Q: The target is a LysM domain-containing protein from Streptosporangiaceae: MRTRKWALPAATMLTTALLAGFAPAAYAVPDGCTTSVNGSTAESRCTGGTGQHQVAITVLHVNPSVGYVYNIGPWVSPGQVSSASIPPGTIISIRVNKR

The starting binder is a nanobody: QVQLVESGGGMVQPGGSLRLSCAASGFPLSKYETAWVRRAPGKGPEWVSTIDPEDDSTYYADSVKGRFTISRDNAKNTLYLQMNSLKPEDTALYYCARLEEPPGGPFGVIKIYWGQGTQVTVSS

Predicted starting complex, target first:
């Protein structure tokens, strides 16, 4: 599930901010994130930032009645590895979710 | 209606470069995870690259890392794959894909929309 509604101030944060270097509020999130595949496991690693990351995988399942499936690893801090088993099938996408 | 149309394939010698385009219509690329997937002759599909819609983070299969670059132009609603240092094993039909939003749980079924593909042939 993708969320677009976190407390983002409107772009109308105001005219005085233009001169004072007003920036939109942003959560510090993991950065320097990469993915890898190790055997039947997908992994995410992030080198910096704060918050948590998790690996996310989309697979075309070997059973055509199942179709496309999604799996995720645990939420972990930067410097730790998030791991998930790759469902039986063909990888369509691997990415890193961040919060 | 969702539509994805790939272009930019062709024949090229080893070491050459190509840029693939995927023109999207019926949805904004900025809202959906998109990926490049390729199918070599006689082989099943192989994931190539993904771009995250929220922060534009990019991810690559090990076989293409350092040679290929995924990017997106939101104003043109077009996804790109810049392919450099091409090798014969990169010969394939290249598809772009739009992935539906994942389900709310740790596992679930999702839908994927595919283009028709564009052929890349790398040979001497």
């Amino acid at each position: 599930m993708r969320t677009r509604k976190w407390a983002l101030p409107a772009a109308t944060m105001l005219t005085t901010a233009l001169l004072a270097g007003f920036a939109p509020a942003a959560y510090a999130v993991p950065d320097g994130c990469t993915t890898s595949v190790n055997g039947s496991t997908a992994e995410s690693r992030c080198t910096g930032g704060t918050g948590q990351h998790q690996v996310a995988i989309t697979v075309l399942h070997v059973n055509p009645s199942v179709g496309y499936v999604y799996n995720i690893g645990p939420w972990v801090s930067p410097g730790q590895v998030s791991s998930a088993s790759i469902p039986p099938g063909t990888i369509i996408s691997i990415r890193v979710n961040k919060r | 209606q969702v539509q994805l149309v790939e272009s930019g394939g062709g024949m090229v010698q080893p070491g050459g470069s190509l840029r693939l385009s995927c023109a999207a219509s019926g949805f904004p690329l900025s809202k959906y995870e998109t990926a490049w997937v390729r199918r070599a002759p006689g082989k099943g599909p192989e994931w190539v690259s993904t771009i995250d819609p929220e922060d534009d983070s990019t991810y690559y299969a090990d076989s293409v890392k350092g040679r290929f670059t995924i990017s997106r132009d939101n104003a043109k609603n077009t996804l790109y794959l810049q392919m450099n240092s091409l090798k014969p094993e990169d010969t394939a039909l290249y598809y772009c894909a739009r992935l539906e939003e994942p389900p709310g749980g740790p596992f679930g079924v999702i839908k994927i929309y595919w283009g028709q593909g564009t052929q890349v042939t790398v040979s001497s």

Where do they meet?

A: On the target's strands, mainly at Y68 to I72 and T90 to K98, with T35 and T58 alongside. Numbering runs sequentially along each chain, without an antibody scheme. None of these binders has been made or assayed; structures and outcomes alike are computed.

Q: The binder's Y32, in CDR1, has no lasting target contact. Is the Y32M variant predicted to bind less or more avidly than the starting design?

A: Less avidly, so the start remains the running best. Methionine makes no lasting contact either, but CDR3 loses backbone hydrogen bonds to the target's Y70 and I72, and packing on V69. Position 32 may support that loop indirectly.

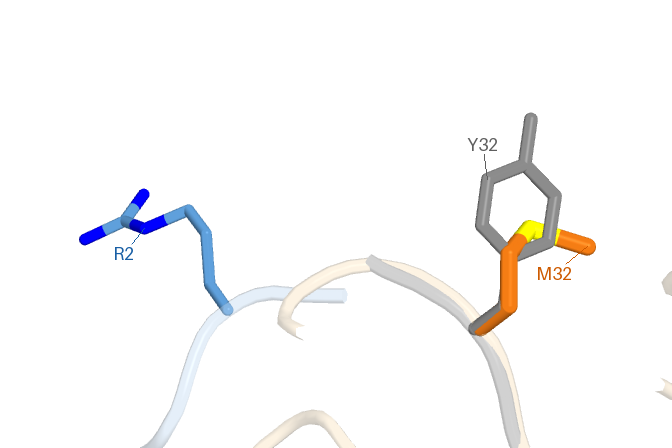
Y32M near target R2, with the old side chain gray, the new one orange and the target blue. The close-ups each come from a single predicted structure, whose polar contacts are dashed; the discussion ignores those that don't recur across predictions.

Q: The binder's S57, in CDR2, hydrogen-bonds to the target's K98. Might the S57D variant be expected to bind more poorly?

A: No; it should bind better, and it becomes the running best. Aspartate forms a salt bridge with K98, and the binder's Y59 gains a hydrogen bond to the same lysine. Pairing opposite charges probably explains the gain.

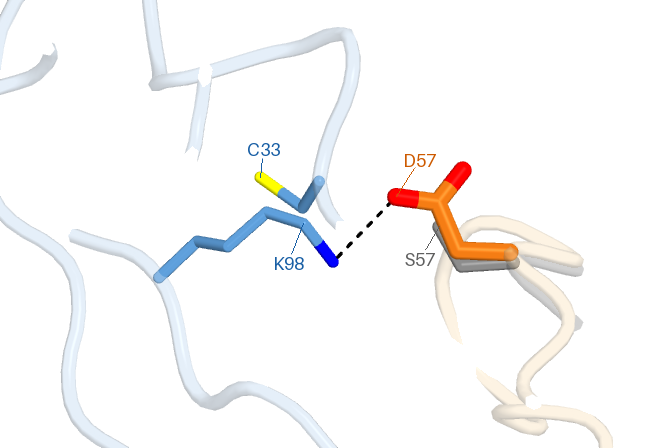
S57D with target C33 and K98.

Q: In CDR1, E33 hydrogen-bonds to target S93 and lies against R95, forming a salt bridge. In CDR2, Y59 touches target T35, R95 and V96, and hydrogen-bonds to K98 and the V96 backbone. Does E33D with Y59W reduce affinity?

A: Yes, predicted affinity falls sharply, and no reliable pose emerges. Aspartate may be too short or tryptophan too bulky, but their effects cannot be separated.

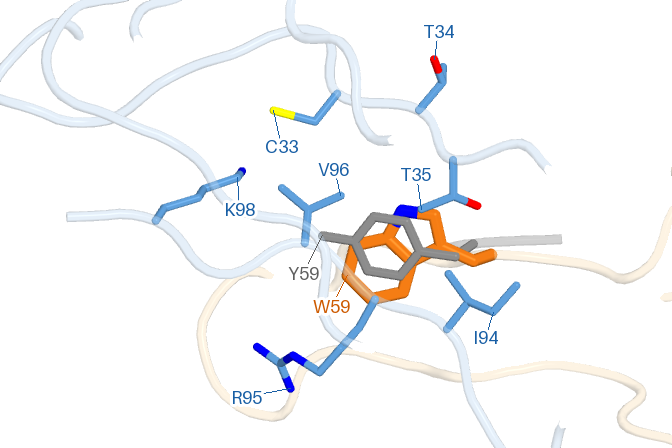
Y59W with target C33, T34, T35, I94, R95, V96 and K98.

Q: I112, in CDR3, rests against the target's Y68 and I92. What's the binding verdict on I112N?

A: Unfavorable: much weaker predicted binding, with no dependable placement on the target. A polar amide probably suits this hydrophobic patch poorly.

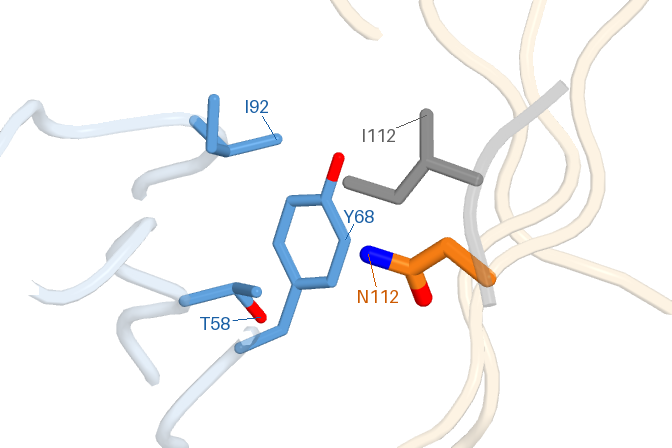
I112N with target T58, Y68 and I92.

Q: Nearby in CDR3, I110 contacts the target's T58 and Y68. Say what I110Y does to the interaction.

A: It loosens the modelled interaction. Tyrosine keeps Y68 but loses T58, and the binder's F107 leaves target N71, although its L99 gains target I92. The ring may be too large to sit as isoleucine does.

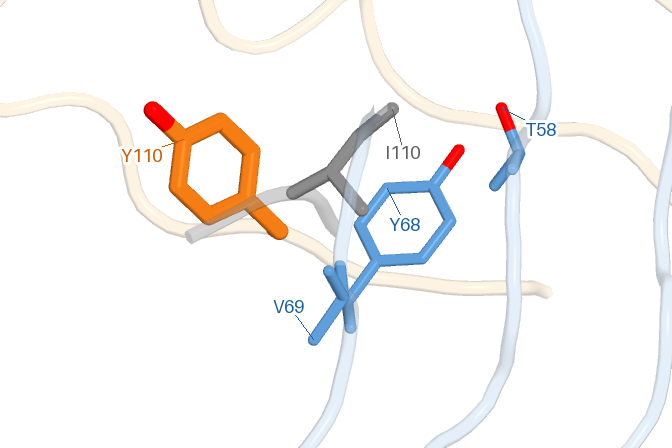
I110Y with target T58, Y68 and V69.

Q: The binder's E33 engages target S93 and R95, while P106, in CDR3, lies against target I72. Does the variant with E33L and P106M bind less or more avidly than the running best?

A: Far less avidly, by prediction. Leucine touches R95 without the salt bridge or the S93 hydrogen bond, and methionine only grazes target Y70 and I72. The binder's T50 and E101 gain contacts, while its L99 loses target T58. Either swap could be responsible.

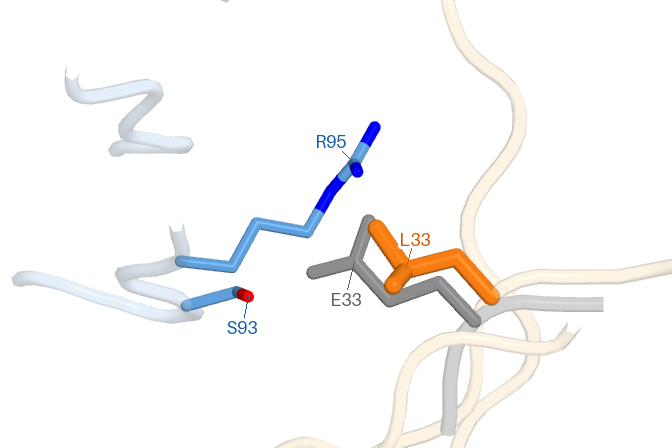
E33L with target S93 and R95.

Q: Back at the binder's I112, against target Y68 and I92, might the I112L variant be expected to bind more poorly?

A: Yes, much poorer binding is expected. Leucine keeps both partners, and only the contact between binder I110 and target T58 disappears, which hardly explains so large a drop. Isoleucine's branching next to the backbone may help shape the loop.

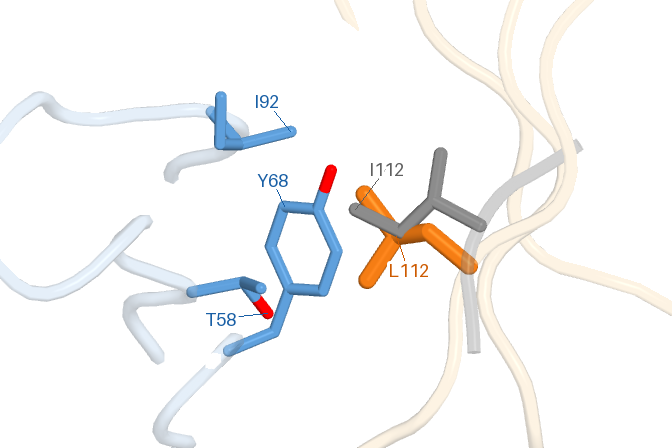
I112L with target T58, Y68 and I92.

Q: Binder I110 touches target T58 and Y68, and binder I112 touches Y68 and I92. Does I110P with I112V reduce affinity?

A: No, predicted affinity increases, and both swaps join S57D in the running best. Proline spans target T58, Y68, V69 and Y70. Valine keeps only Y68, while the binder's framework V37 picks up I92. Proline may stiffen the loop as valine preserves the branching, but neither can be credited alone.

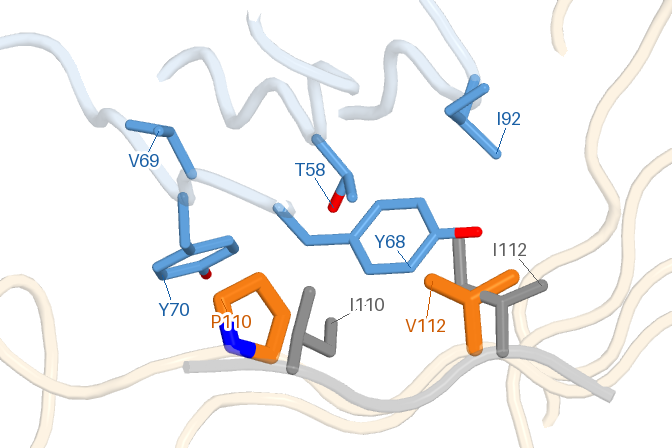
I110P and I112V with target T58, Y68, V69, Y70 and I92.

Q: The binder's Y32 still lacks a regular partner on the target. What's the binding verdict on Y32H?

A: Indifferent: no real change is predicted, so tyrosine stays. Histidine finds no regular partner either. Perhaps its ring supplies internal support that methionine cannot.

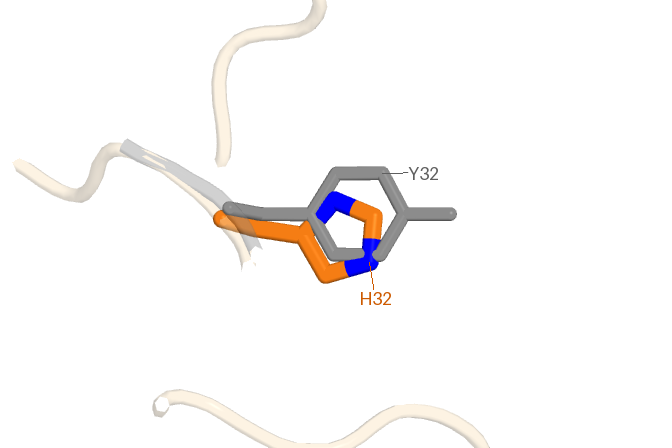
Y32H, with no target residue close enough to draw.

Q: In CDR2, T50 hydrogen-bonds to target S93, and D57 pairs with target K98. Say what T50I with D57S does to the interaction.

A: It greatly loosens the predicted interaction, leaving no trustworthy pose. Isoleucine lacks threonine's hydroxyl, and serine undoes the earlier charge pairing, so both may contribute.

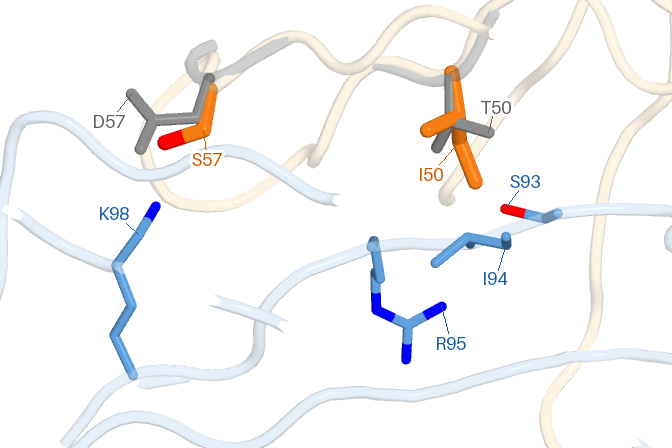
T50I and D57S laid onto the earlier design's pose, with target S93, I94, R95 and K98.

Q: P102, in CDR3, leans on the target's Y70. Does the P102S variant bind less or more avidly than the running best?

A: About equally avidly, as modelled, and proline stays. Serine has no persistent contact, and the binder's E101 also loses its packing and hydrogen bond with Y70. These particular contacts seem to count for little.

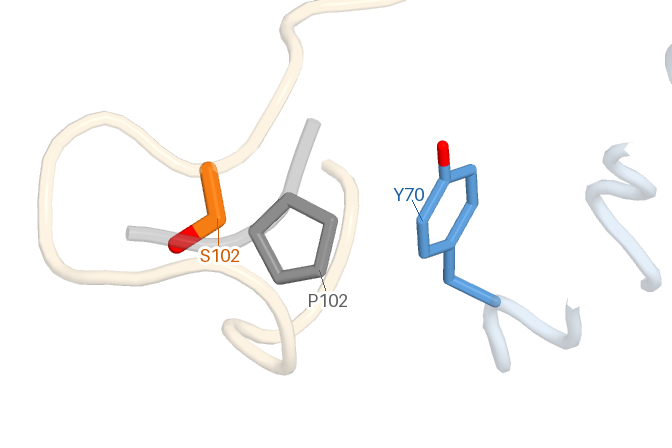
P102S with target Y70.

Q: The binder's E33 still has its hydrogen bond to target S93 and its packing and salt bridge with R95. Might the E33V variant be expected to bind more poorly?

A: No; it should bind better, and E33V enters the running best. Valine gives up both polar links but stays against R95, where the binder's T50 and E101 now pack too. A few contacts of its Y59 and L99 lapse. A compact side chain may let neighbors close around the arginine, whose charge the binder's D52 can still balance.

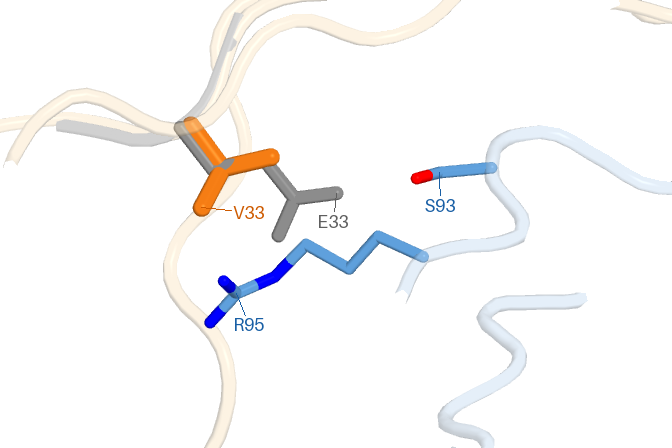
E33V with target S93 and R95.

Q: So the binder's T50 now touches target R95 as well as hydrogen-bonding to S93. Does T50A reduce affinity?

A: Yes, computed affinity drops steeply. Alanine scarcely reaches S93, and packing is also lost between binder V37 and target I92, and between binder E101 and target R95. This single swap suggests that threonine's hydroxyl, its bulk or both matter here.

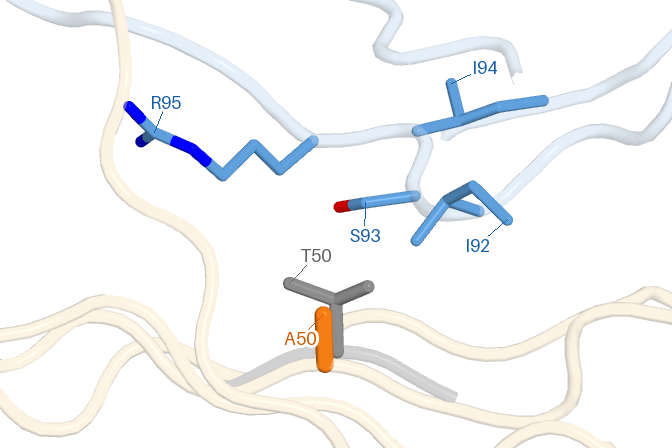
T50A with target I92, S93, I94 and R95.

Q: The binder's P110 lies across target T58, Y68, V69 and Y70. What's the binding verdict on P110W?

A: Unfavorable: far weaker binding is predicted. Tryptophan keeps all but V69, and the binder's P106 and F107 gain contacts, but its E101 loses target Y70 and R95, salt bridge included. As with tyrosine here, a large ring probably rearranges the loop.

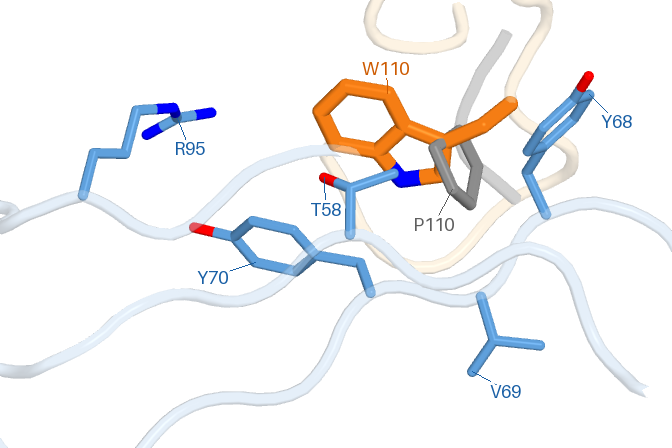
P110W with target T58, Y68, V69, Y70 and R95.

Q: The binder's V33 sits against target R95, and its D57 pairs with target K98. Say what V33L with D57N does to the interaction.

A: It loosens the computed interaction severely, and no convincing pose remains. Asparagine removes the charge facing K98, and leucine may crowd R95. Both variants with L33 fare badly, but each carries another swap.

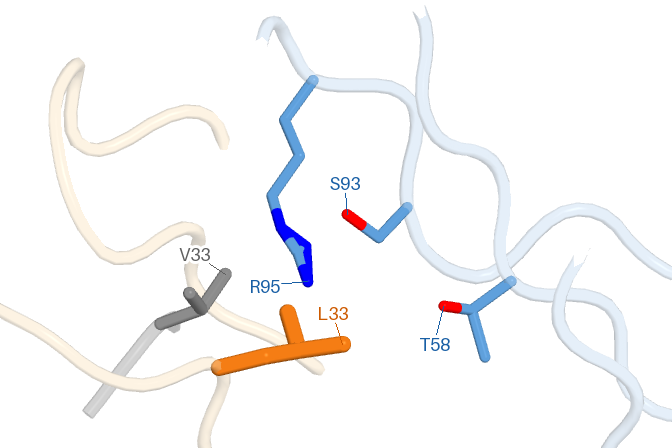
V33L with target T58, S93 and R95.

Q: The binder's Y59 covers target T35, R95 and V96 and hydrogen-bonds to K98. Does the Y59G variant bind less or more avidly than the running best?

A: Much less avidly, the prediction says. Glycine merely brushes T35, and the binder's T50 loses its contact with R95. The tyrosine likely provides a broad packing surface, and glycine may also make CDR2 more flexible.

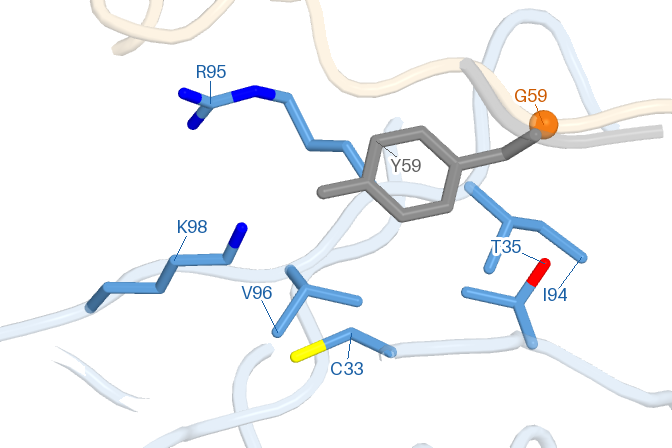
Y59G with target C33, T35, I94, R95, V96 and K98.

Q: Binder D57 has its salt bridge to target K98, and binder P110 contacts target T58 and Y68 to Y70. Might the variant with D57W and P110L be expected to bind more poorly?

A: Yes, far poorer binding is expected. Tryptophan touches target D31, G32 and K98 but cannot form the salt bridge, and leucine holds no stable contact. The binder's L99 and E101 lose packing too. Lost charge pairing and a shifted CDR3 are both plausible causes.

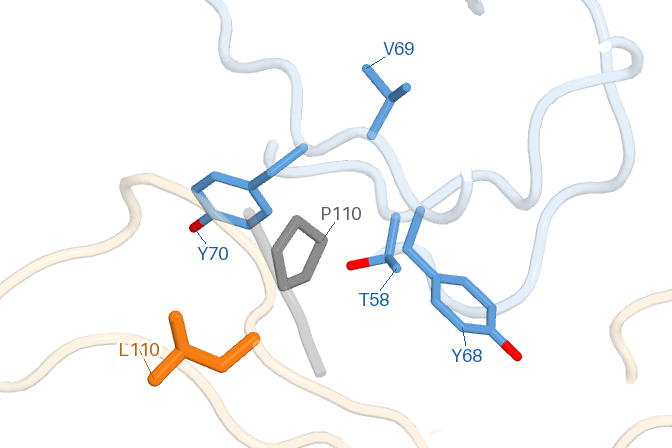
P110L with target T58, Y68, V69 and Y70.

Q: Which design is best overall?

A: The one carrying E33V, S57D, I110P and I112V. It is predicted to bind far better than the start, with a confidently modelled interface: QVQLVESGGGMVQPGGSLRLSCAASGFPLSKYVTAWVRRAPGKGPEWVSTIDPEDDDTYYADSVKGRFTISRDNAKNTLYLQMNSLKPEDTALYYCARLEEPPGGPFGVPKVYWGQGTQVTVSS

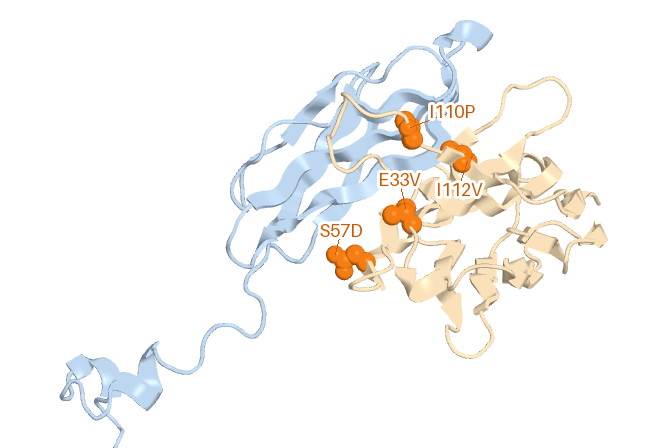
The final complex, with the target pale blue, the binder pale orange and the side chains that differ from the start as orange spheres.

Q: What does this target want from a binder?

A: The predictions favor acidic partners for its basic residues: binder D55 and D57 at target K98, and binder D52 and E101 at target R95. Around that arginine they favor a compact valine at binder position 33, a threonine at 50 that hydrogen-bonds to target S93, and a broad tyrosine at 59.

Against the hydrophobic patch around target Y68, they favor proline at binder position 110 together with valine at 112. The binder's framework residues V37, P45, W47 and W114 cover the target's T90 to I94 strand, though no swap probes them.

They disfavor large rings at binder position 110, leucine or asparagine at 112, methionine at 32, and trimming the side chains at 50 or 59.